# Designing a nanobody against a Sel1 repeat protein, change by change

The target was a Sel1 repeat family protein from bacteria, possibly one domain of a longer chain. Sel1 repeats are short helical units that commonly take part in protein-protein contacts.

Target sequence: MSSPEQSGPSTKQWLEALSLADNGDWTEAHELVQAGNDPAAFWIHANLHREEGDHGNAGYWYQRAGQDPREGDLREERDEIRKSLQD

The binder was a nanobody, a single antibody domain that usually makes contact through three loops, CDR1 to CDR3. Numbering runs sequentially along each chain.

Starting binder sequence: EVQLQASGGGLVQAGGSLRLSCAASRSLSDLLWFGWYRQAPGKQRELVASIDEDDRTYYPDSVKGRFAISRDNAENTVYLQMNSLKPEDTAVYYCNTLDESHRSFWGQGTQVTVSS

Modelled complex:
Amino acid sequence: MSSPEQSGPSTKQWLEALSLADNGDWTEAHELVQAGNDPAAFWIHANLHREEGDHGNAGYWYQRAGQDPREGDLREERDEIRKSLQD
Amino acid sequence: EVQLQASGGGLVQAGGSLRLSCAASRSLSDLLWFGWYRQAPGKQRELVASIDEDDRTYYPDSVKGRFAISRDNAENTVYLQMNSLKPEDTAVYYCNTLDESHRSFWGQGTQVTVSS
């Protein structure tokens, strides 16, 4: 670990949103990210809309996140997001 | 509320071109984003082009370099130029937009059939 600060205030919030989504707490996860204004928040937002089947909104949030739309396992995608937050 | 009318599909030979149109019932400058999707029989709906309010575009690798999305604000219309068409591009094509409240609106599909 080269940095003592691996999580900022937003990182804790995004990790919490991911945990909520994994537990099926969609509304709470969505509330945490919908006011977010960074790429990680946008990416989680896209994952949540993909989970609910709103492909138009998912596409929008993927583009804002700078991410290609995912089509595979939702939880595997959340693991990708977690890994991105470690950097 | 937004109504979208997609048109321009048809039968074309491989290597050919088509231009799809998506006419919107509201000014394009009031809308956040446009996406073109396609769905082939037995497959999931796939995003093939999008353009946001800043004219930034996205294309998946399967169509990048062959498809181009553009908008004409004067005609309230978004276009999808499809070049070098392949049989694999055969699908029903749909346009989608989001209004300022993130409500999603879809046009009816237009069939594109590419014969070899």
């Amino acid at each position: 670990m080269s940095s003592p600060e691996q999580s900022g205030p937003s990182t804790k919030q995004w990790l919490e949103a991911l945990s909520l989504a994994d537990n099926g707490d969609w509304t709470e996860a969505h509330e945490l990210v919908q006011a977010g204004n960074d790429p990680a928040a946008f990416w989680i937002h896209a994952n949540l809309h993909r989970e609910e089947g709103d492909h138009g909104n998912a596409g929008y949030w993927y583009q804002r996140a700078g991410q290609d739309p995912r089509e595979g396992d939702l939880r595997e995608e959340r693991d990708e997001i977690r890994k991105s937050l470690q950097d | 509320e937004v109504q979208l009318q997609a048109s321009g599909g048809g039968l074309v030979q491989a290597g050919g071109s088509l231009r799809l149109s998506c006419a919107a019932s509201r000014s394009l400058s009031d809308l956040l984003w446009f996406g073109w999707y396609r769905q082939a029989p037995g497959k999931q709906r796939e995003l093939v082009a999008s353009i946001d309010e800043d004219d930034r575009t996205y294309y998946p690798d399967s169509v990048k370099g062959r498809f181009a999305i553009s908008r004409d604000n004067a005609e309230n219309t978004v276009y999808l130029q499809m070049n070098s068409l392949k049989p694999e591009d055969t699908a029903v094509y749909y346009c989608n937009t989001l209004d300022e409240s993130h409500r999603s609106f879809w046009g009816q599909g237009t069939q594109v059939t590419v014969s070899s």

Structures and outcomes alike were computed: every effect on binding described here comes from a modelled interface, and none from an experiment.

In the starting model, the nanobody sat on a helical stretch of the target, H55 to R64, and on the loop around D68 and P69. From CDR1, W33 packed on the target's G59 and Y60 and hydrogen-bonded to Q63. From CDR2, S50 also bonded to Q63, R56 reached it through its backbone, and Y58 lay against Q63, D68 and P69. From CDR3, L98 packed on N57 and Y60, while H102 bonded to N57 and packed on Y60 and W61. Framework residue Y37 bonded to the backbone of H55. This was our first working design.

## Y58R with H102S

The first candidate made two changes. In CDR2, Y58, which packed on the target's Q63, D68 and P69, became arginine. In CDR3, H102, with its hydrogen bonds to N57 and its packing on Y60 and W61, became serine. The candidate underperformed the working design in silico, so we kept the latter. Neither new side chain could be placed reliably. Serine is much smaller than histidine, so lost packing may have contributed, but the two effects cannot be separated.

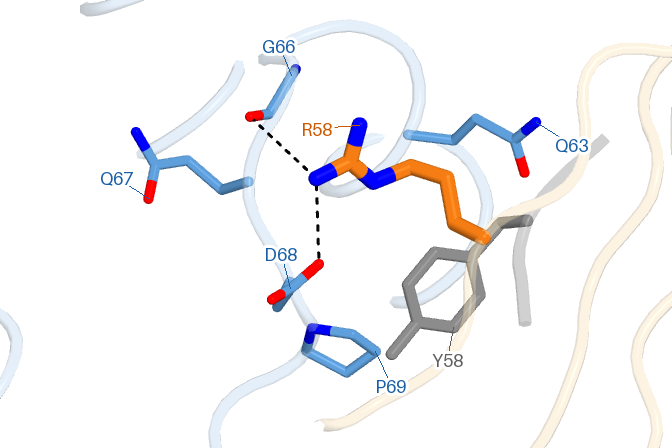
Y58R beside the target's Q63, D68 and P69, with the old side chain in gray, the new one in orange and target residues in blue. Here and below, any dashes link polar atoms that lie close in one sampled model; only those that persist from model to model count as bonds in the text.

## L98R with S104K

Next came two CDR3 changes, both to long, positively charged side chains. L98 had packed on the target's N57 and Y60; S104 had only grazed D54 and G56. The modelled interface deteriorated badly, and the working design stood. The model settled on no position for either side chain. A plausible reason is that a charge fits poorly where a greasy leucine had packed, though S104K may share the blame.

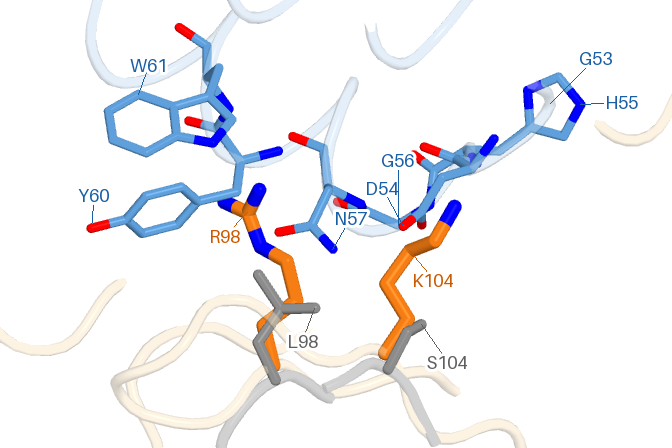
L98R and S104K laid onto the earlier design's pose, near the target's D54, N57 and Y60.

## L98F

This candidate tested L98 alone, swapping leucine for phenylalanine against the same N57 and Y60. The residue stayed hydrophobic but became larger and aromatic. Predicted affinity decreased by a large margin, and the change was dropped. The new ring had no dependable placement. Since hydrophobicity was kept, the added bulk is a reasonable suspect.

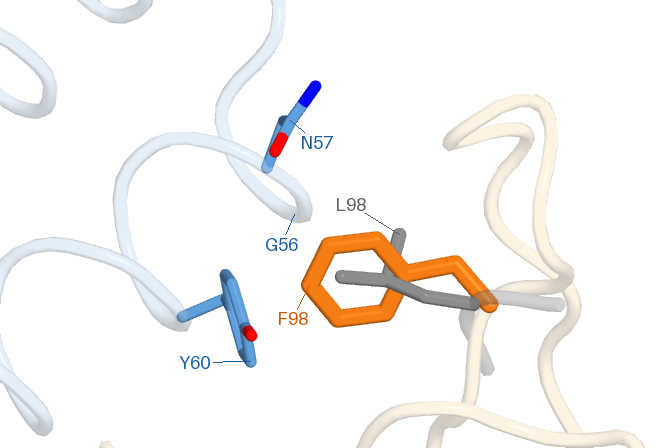
L98F beside the target's G56, N57 and Y60.

## L98F with H102D

The same phenylalanine returned, now with H102 changed to aspartate. The old pair had covered the target's N57, Y60 and W61 between them. The combination was computed to be strongly unfavorable, and the working design was unchanged. Again neither side chain was confidently positioned. L98F had already done great harm by itself, so this result says little about aspartate at 102.

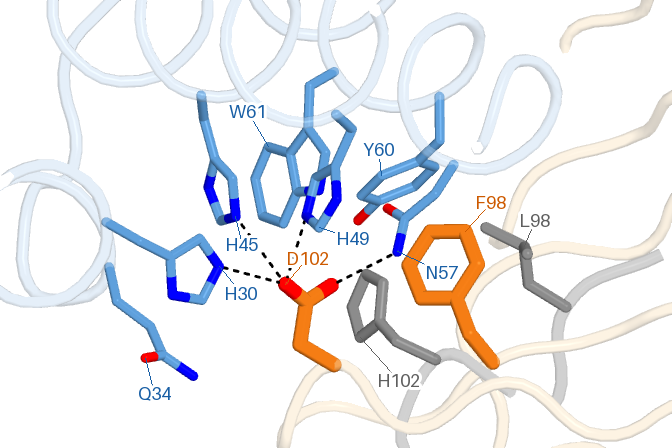
L98F and H102D, with the target's N57, Y60 and W61 among the residues drawn.

## T57N with E100F

Here both changes fell on residues doing little at the interface. T57, in CDR2, only brushed the target's Q63, and E100, in CDR3, had no lasting contact. The candidate outperformed the working design in silico and replaced it, so N57 and F100 were carried forward.

The new residues themselves touched the target no more than the old ones had. The gains appeared elsewhere: the binder's L32 now packed on Y60, and its W106 on H55. Those contacts may explain the improvement, but which change brought them about was not resolved.

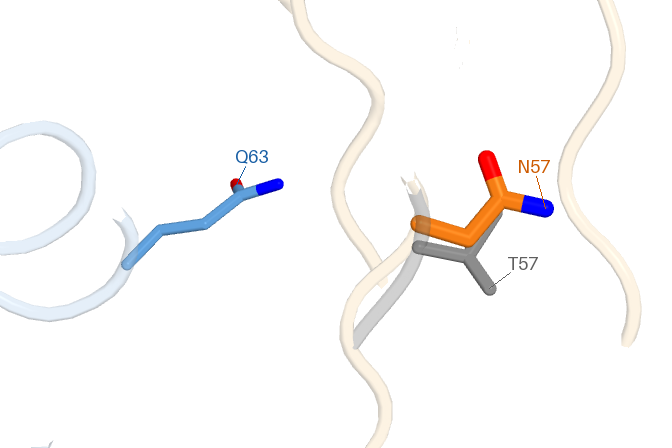
T57N beside the target's Q63.

## D52E

The binder's D52, in CDR2, lightly touched the target's Q63. Glutamate kept the negative charge and extended the side chain. Predicted affinity fell sharply, and we returned to the working design. Yet the model showed E52 both hydrogen-bonding to Q63 and packing on it, which looks like a gain. The contacts alone don't explain the loss.

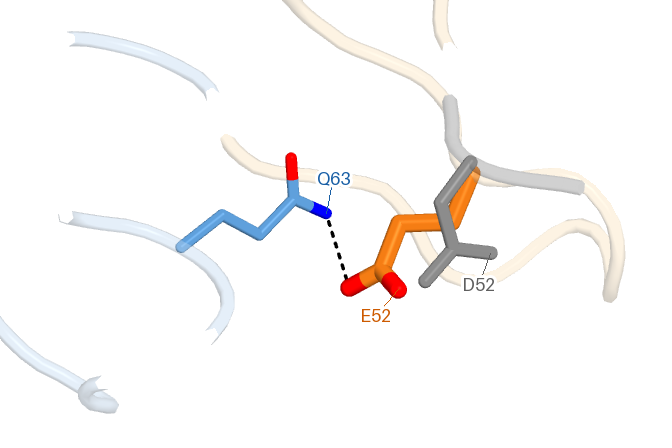
D52E beside the target's Q63.

## R56N with Y58N

Two CDR2 residues became asparagine. R56 held the target's Q63 through its backbone; Y58, in the current working design, packed on Q63, D68 and P69 and also hydrogen-bonded to D68. The pair underperformed in silico, and neither change was kept.

N56 preserved the backbone bond. N58 still packed on Q63 and bonded to the backbone of Q67, but it lost D68 and P69. Nearby, the binder's K64 formed a salt bridge with the target's D68, while the binder's D61 came close to that same negative charge. The smaller, non-aromatic side chain at 58 probably covered less of the loop, though R56N was not tested separately.

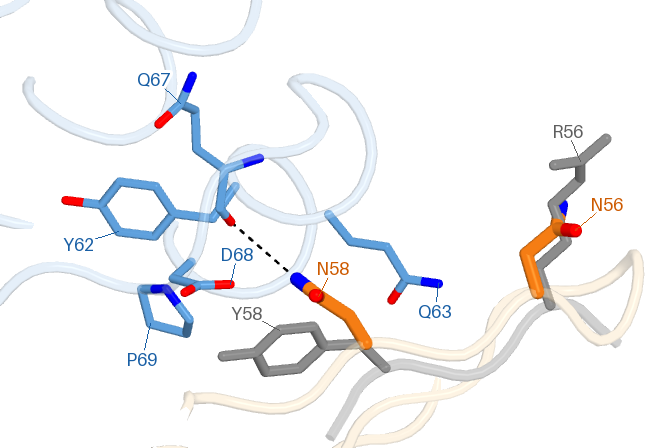
R56N and Y58N near the target's Q63, Q67, D68 and P69.

## N96H

At the start of CDR3, N96 made slight contact with the target's G56. Histidine offered a larger, aromatic side chain. The modelled interface deteriorated, and asparagine stayed. H96 did pack on G56, and the binder's S104 gained a hydrogen bond to D54. However, W106 lost its packing on H55, which may have outweighed both gains.

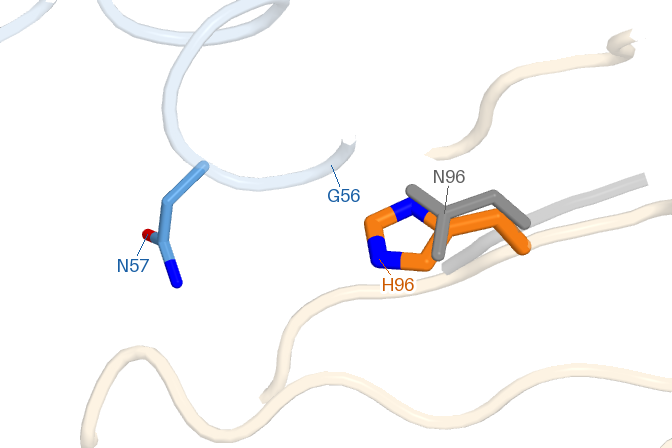
N96H beside the target's G56 and N57.

## L32P with N57L

L32, in CDR1, packed on the target's Y60, and the binder's N57 skimmed Q63. They became proline and leucine. The candidate was computed to be far less favorable than the working design, which remained in place. Neither replacement had a trustworthy position. Proline is smaller than leucine and stiffens the backbone, so it may have disturbed the loop, but the leucine at 57 could equally be at fault.

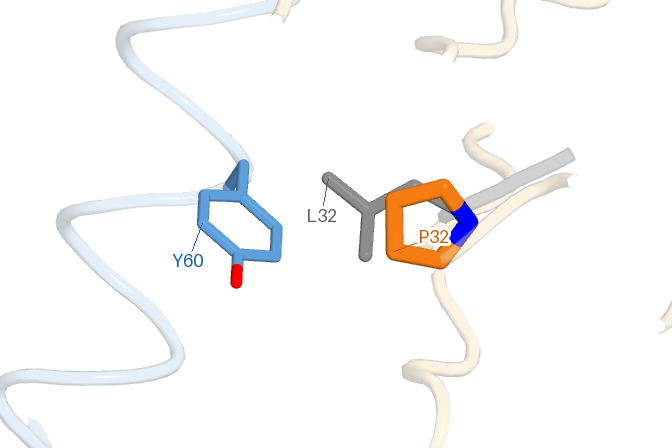
L32P beside the target's Y60.

## N96D

This change kept the size of N96 nearly constant and added a negative charge next to the target's G56. Predicted affinity decreased heavily, and N96 was retained. With D96 not reliably placed, no contact accounts for the drop. Because size barely changed, the new charge is the likeliest culprit.

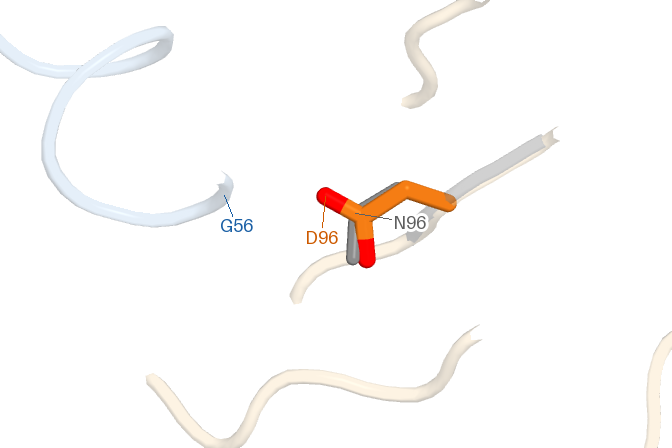
N96D laid onto the earlier design's pose, beside the target's G56.

## Y58H with N96R

Y58, with its packing on the target's Q63, D68 and P69 and its bond to D68, became histidine. N96, lightly touching G56, became arginine. In silico the candidate underperformed by a wide margin, and both changes were discarded. The model was unsure of both side chains, so it offered no explanation and no way to divide the blame.

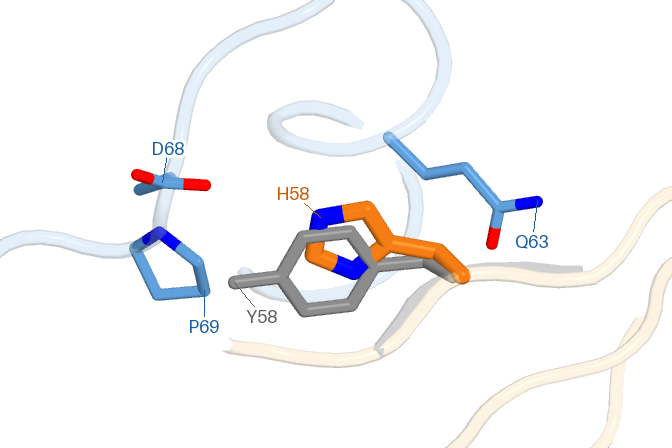
Y58H laid onto the earlier design's pose, beside the target's Q63, D68 and P69.

## Y58K with S104T

Lysine now replaced Y58 and its contacts with the target's Q63, D68 and P69. In CDR3, S104, which grazed D54, G56 and N57, became threonine. The modelled interface deteriorated severely, leaving the working design as it was.

The individual contacts looked respectable: K58 packed on Q63 and formed a salt bridge with D68, and T104 hydrogen-bonded to D54 and N57. What disappeared was the packing on P69. Lysine has no aromatic ring, and its charge pairing may not have made up for that, although the threonine was never isolated.

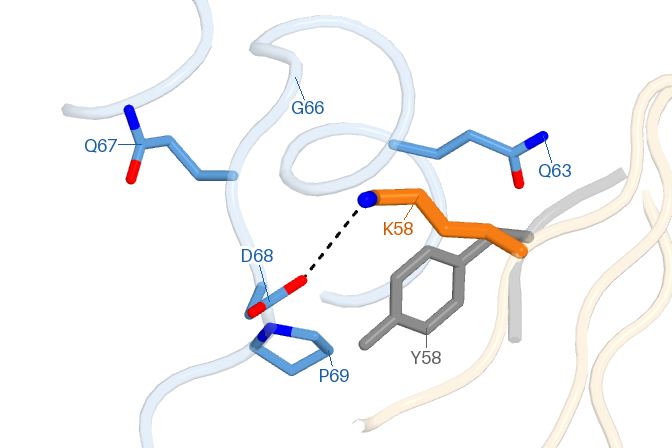
Y58K near the target's Q63, D68 and P69.

## Y58V

Valine tested position 58 by itself, giving up tyrosine's ring and hydroxyl, and with them the means to reach the target's Q63, D68 and P69 together. Predicted affinity decreased, and tyrosine was kept. V58 packed only on Q63. Elsewhere the binder's E46 packed on E71 and its D52 on Q63, while D61 came near the like-charged D68. Valine is small and cannot hydrogen-bond through its side chain, which fits the loss.

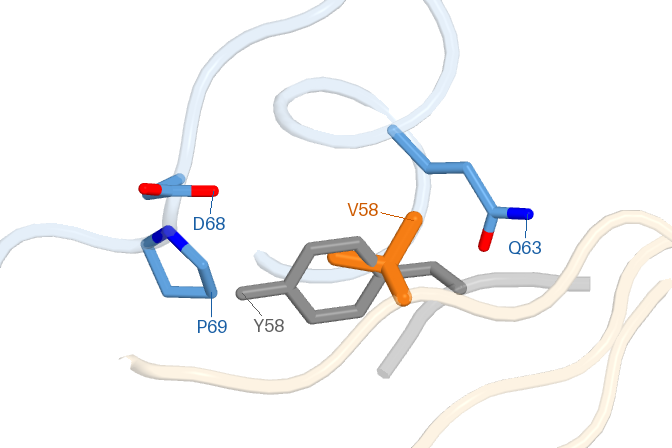
Y58V beside the target's Q63, D68 and P69.

## D52Y

Attention returned to D52, still just touching the target's Q63. Tyrosine removed the charge and added a large aromatic ring. The change was computed to be highly unfavorable, and aspartate stayed. Y52 had no confident placement; its bulk may have been too much for the site.

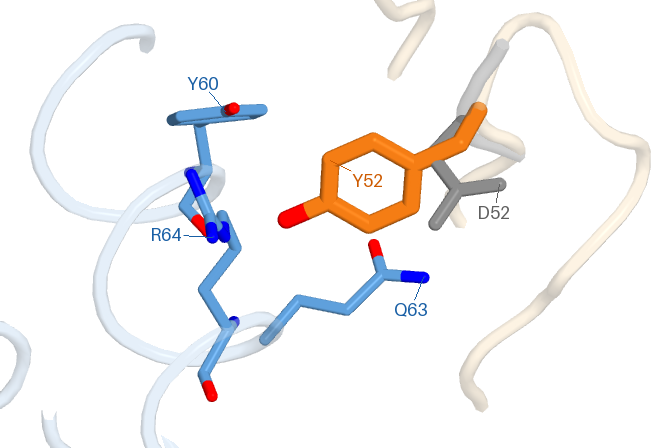
D52Y laid onto the earlier design's pose, beside the target's Y60, Q63 and R64.

## D52L

Leucine at the same position also removed the charge, but with a smaller, non-aromatic side chain. D52 had offered only that faint touch on Q63. The candidate outperformed the working design in silico by a large margin and took its place, so L52 was carried forward. L52 packed on the target's Y60, Q63 and R64. A mid-sized hydrophobic group probably suited this surface better than a charged one.

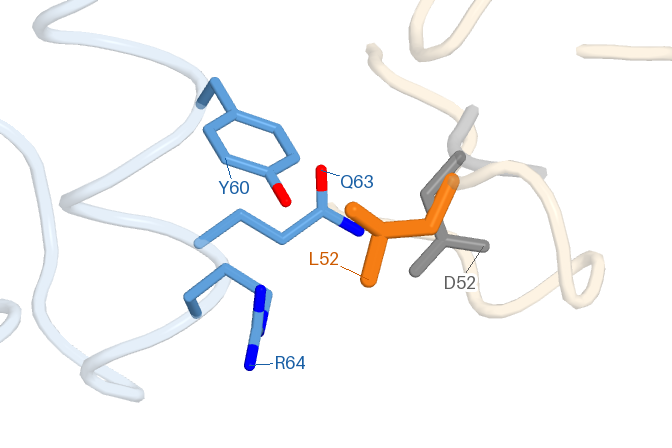
D52L beside the target's Y60, Q63 and R64.

## Y58I

In the new working design, Y58 packed on the target's Q63 and P69 and hydrogen-bonded to D68. Isoleucine is hydrophobic but lacks the hydroxyl. Predicted affinity dropped steeply, and the change was rejected. I58 still packed on Q63 and P69, so the missing bond to D68 is the clearest difference. The binder's Y37 and E46 gained packing on H55 and E71, but E46 also sat close to E71's like charge.

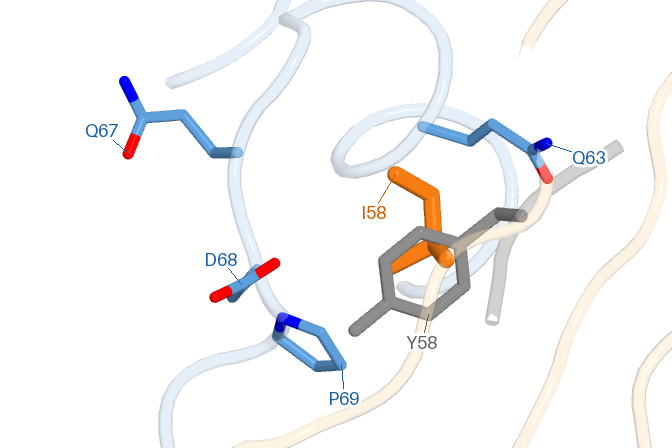
Y58I near the target's Q63, D68 and P69.

## N57H

Finally, the binder's N57 became histidine. N57 had only brushed the target's Q63, and H57 did the same. The modelled interface was essentially unchanged, and the working design kept its asparagine. With contact so slight on both sides of the change, a neutral result is unsurprising.

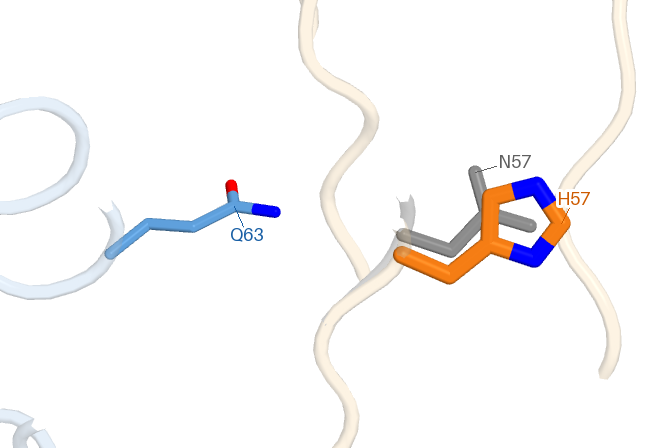
N57H beside the target's Q63.

## The design that came out ahead

The best design overall was the start plus T57N, E100F and D52L, with a predicted interface far better than the original.

Final binder sequence: EVQLQASGGGLVQAGGSLRLSCAASRSLSDLLWFGWYRQAPGKQRELVASILEDDRNYYPDSVKGRFAISRDNAENTVYLQMNSLKPEDTAVYYCNTLDFSHRSFWGQGTQVTVSS

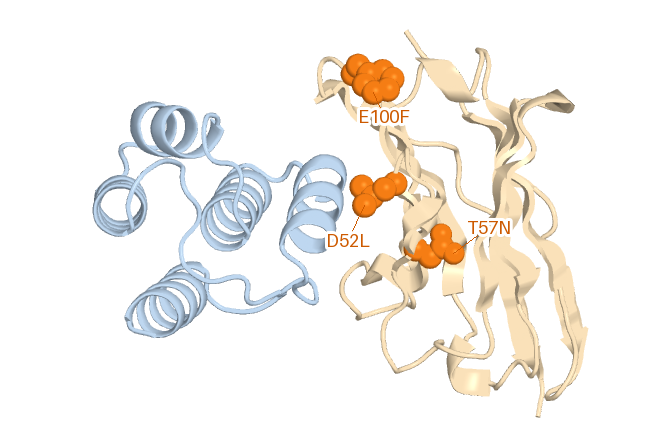
The whole final complex, with the target in pale blue, the binder in pale orange and the side chains that differ from the start as orange spheres.

## What this target wants from a binder

The predictions favored a hydrophobic center with polar contacts around it. Position 52 rewarded leucine, which spread over the target's Y60, Q63 and R64; glutamate and tyrosine there both fared far worse. Position 98 favored leucine against N57 and Y60, and phenylalanine alone was heavily penalized.

Position 58 favored tyrosine, which combined packing on Q63 and P69 with a hydrogen bond to D68. Valine and isoleucine, tested alone, lost that bond and ranked lower. Asparagine, lysine, arginine and histidine also fell short, though always alongside another change.

Position 96 favored asparagine over histidine or aspartate. Position 57 looked permissive, at least between asparagine and histidine. In the final model, W33, S50, R56 and H102 also held the helix, but the first two were never varied and the others never varied alone, so their importance is inferred from contacts.

The predictions advise against adding charge or bulk at 98, keeping a negative charge at 52, or trading away tyrosine at 58. They also carry a caution: a new hydrogen bond or salt bridge did not guarantee a better predicted interface.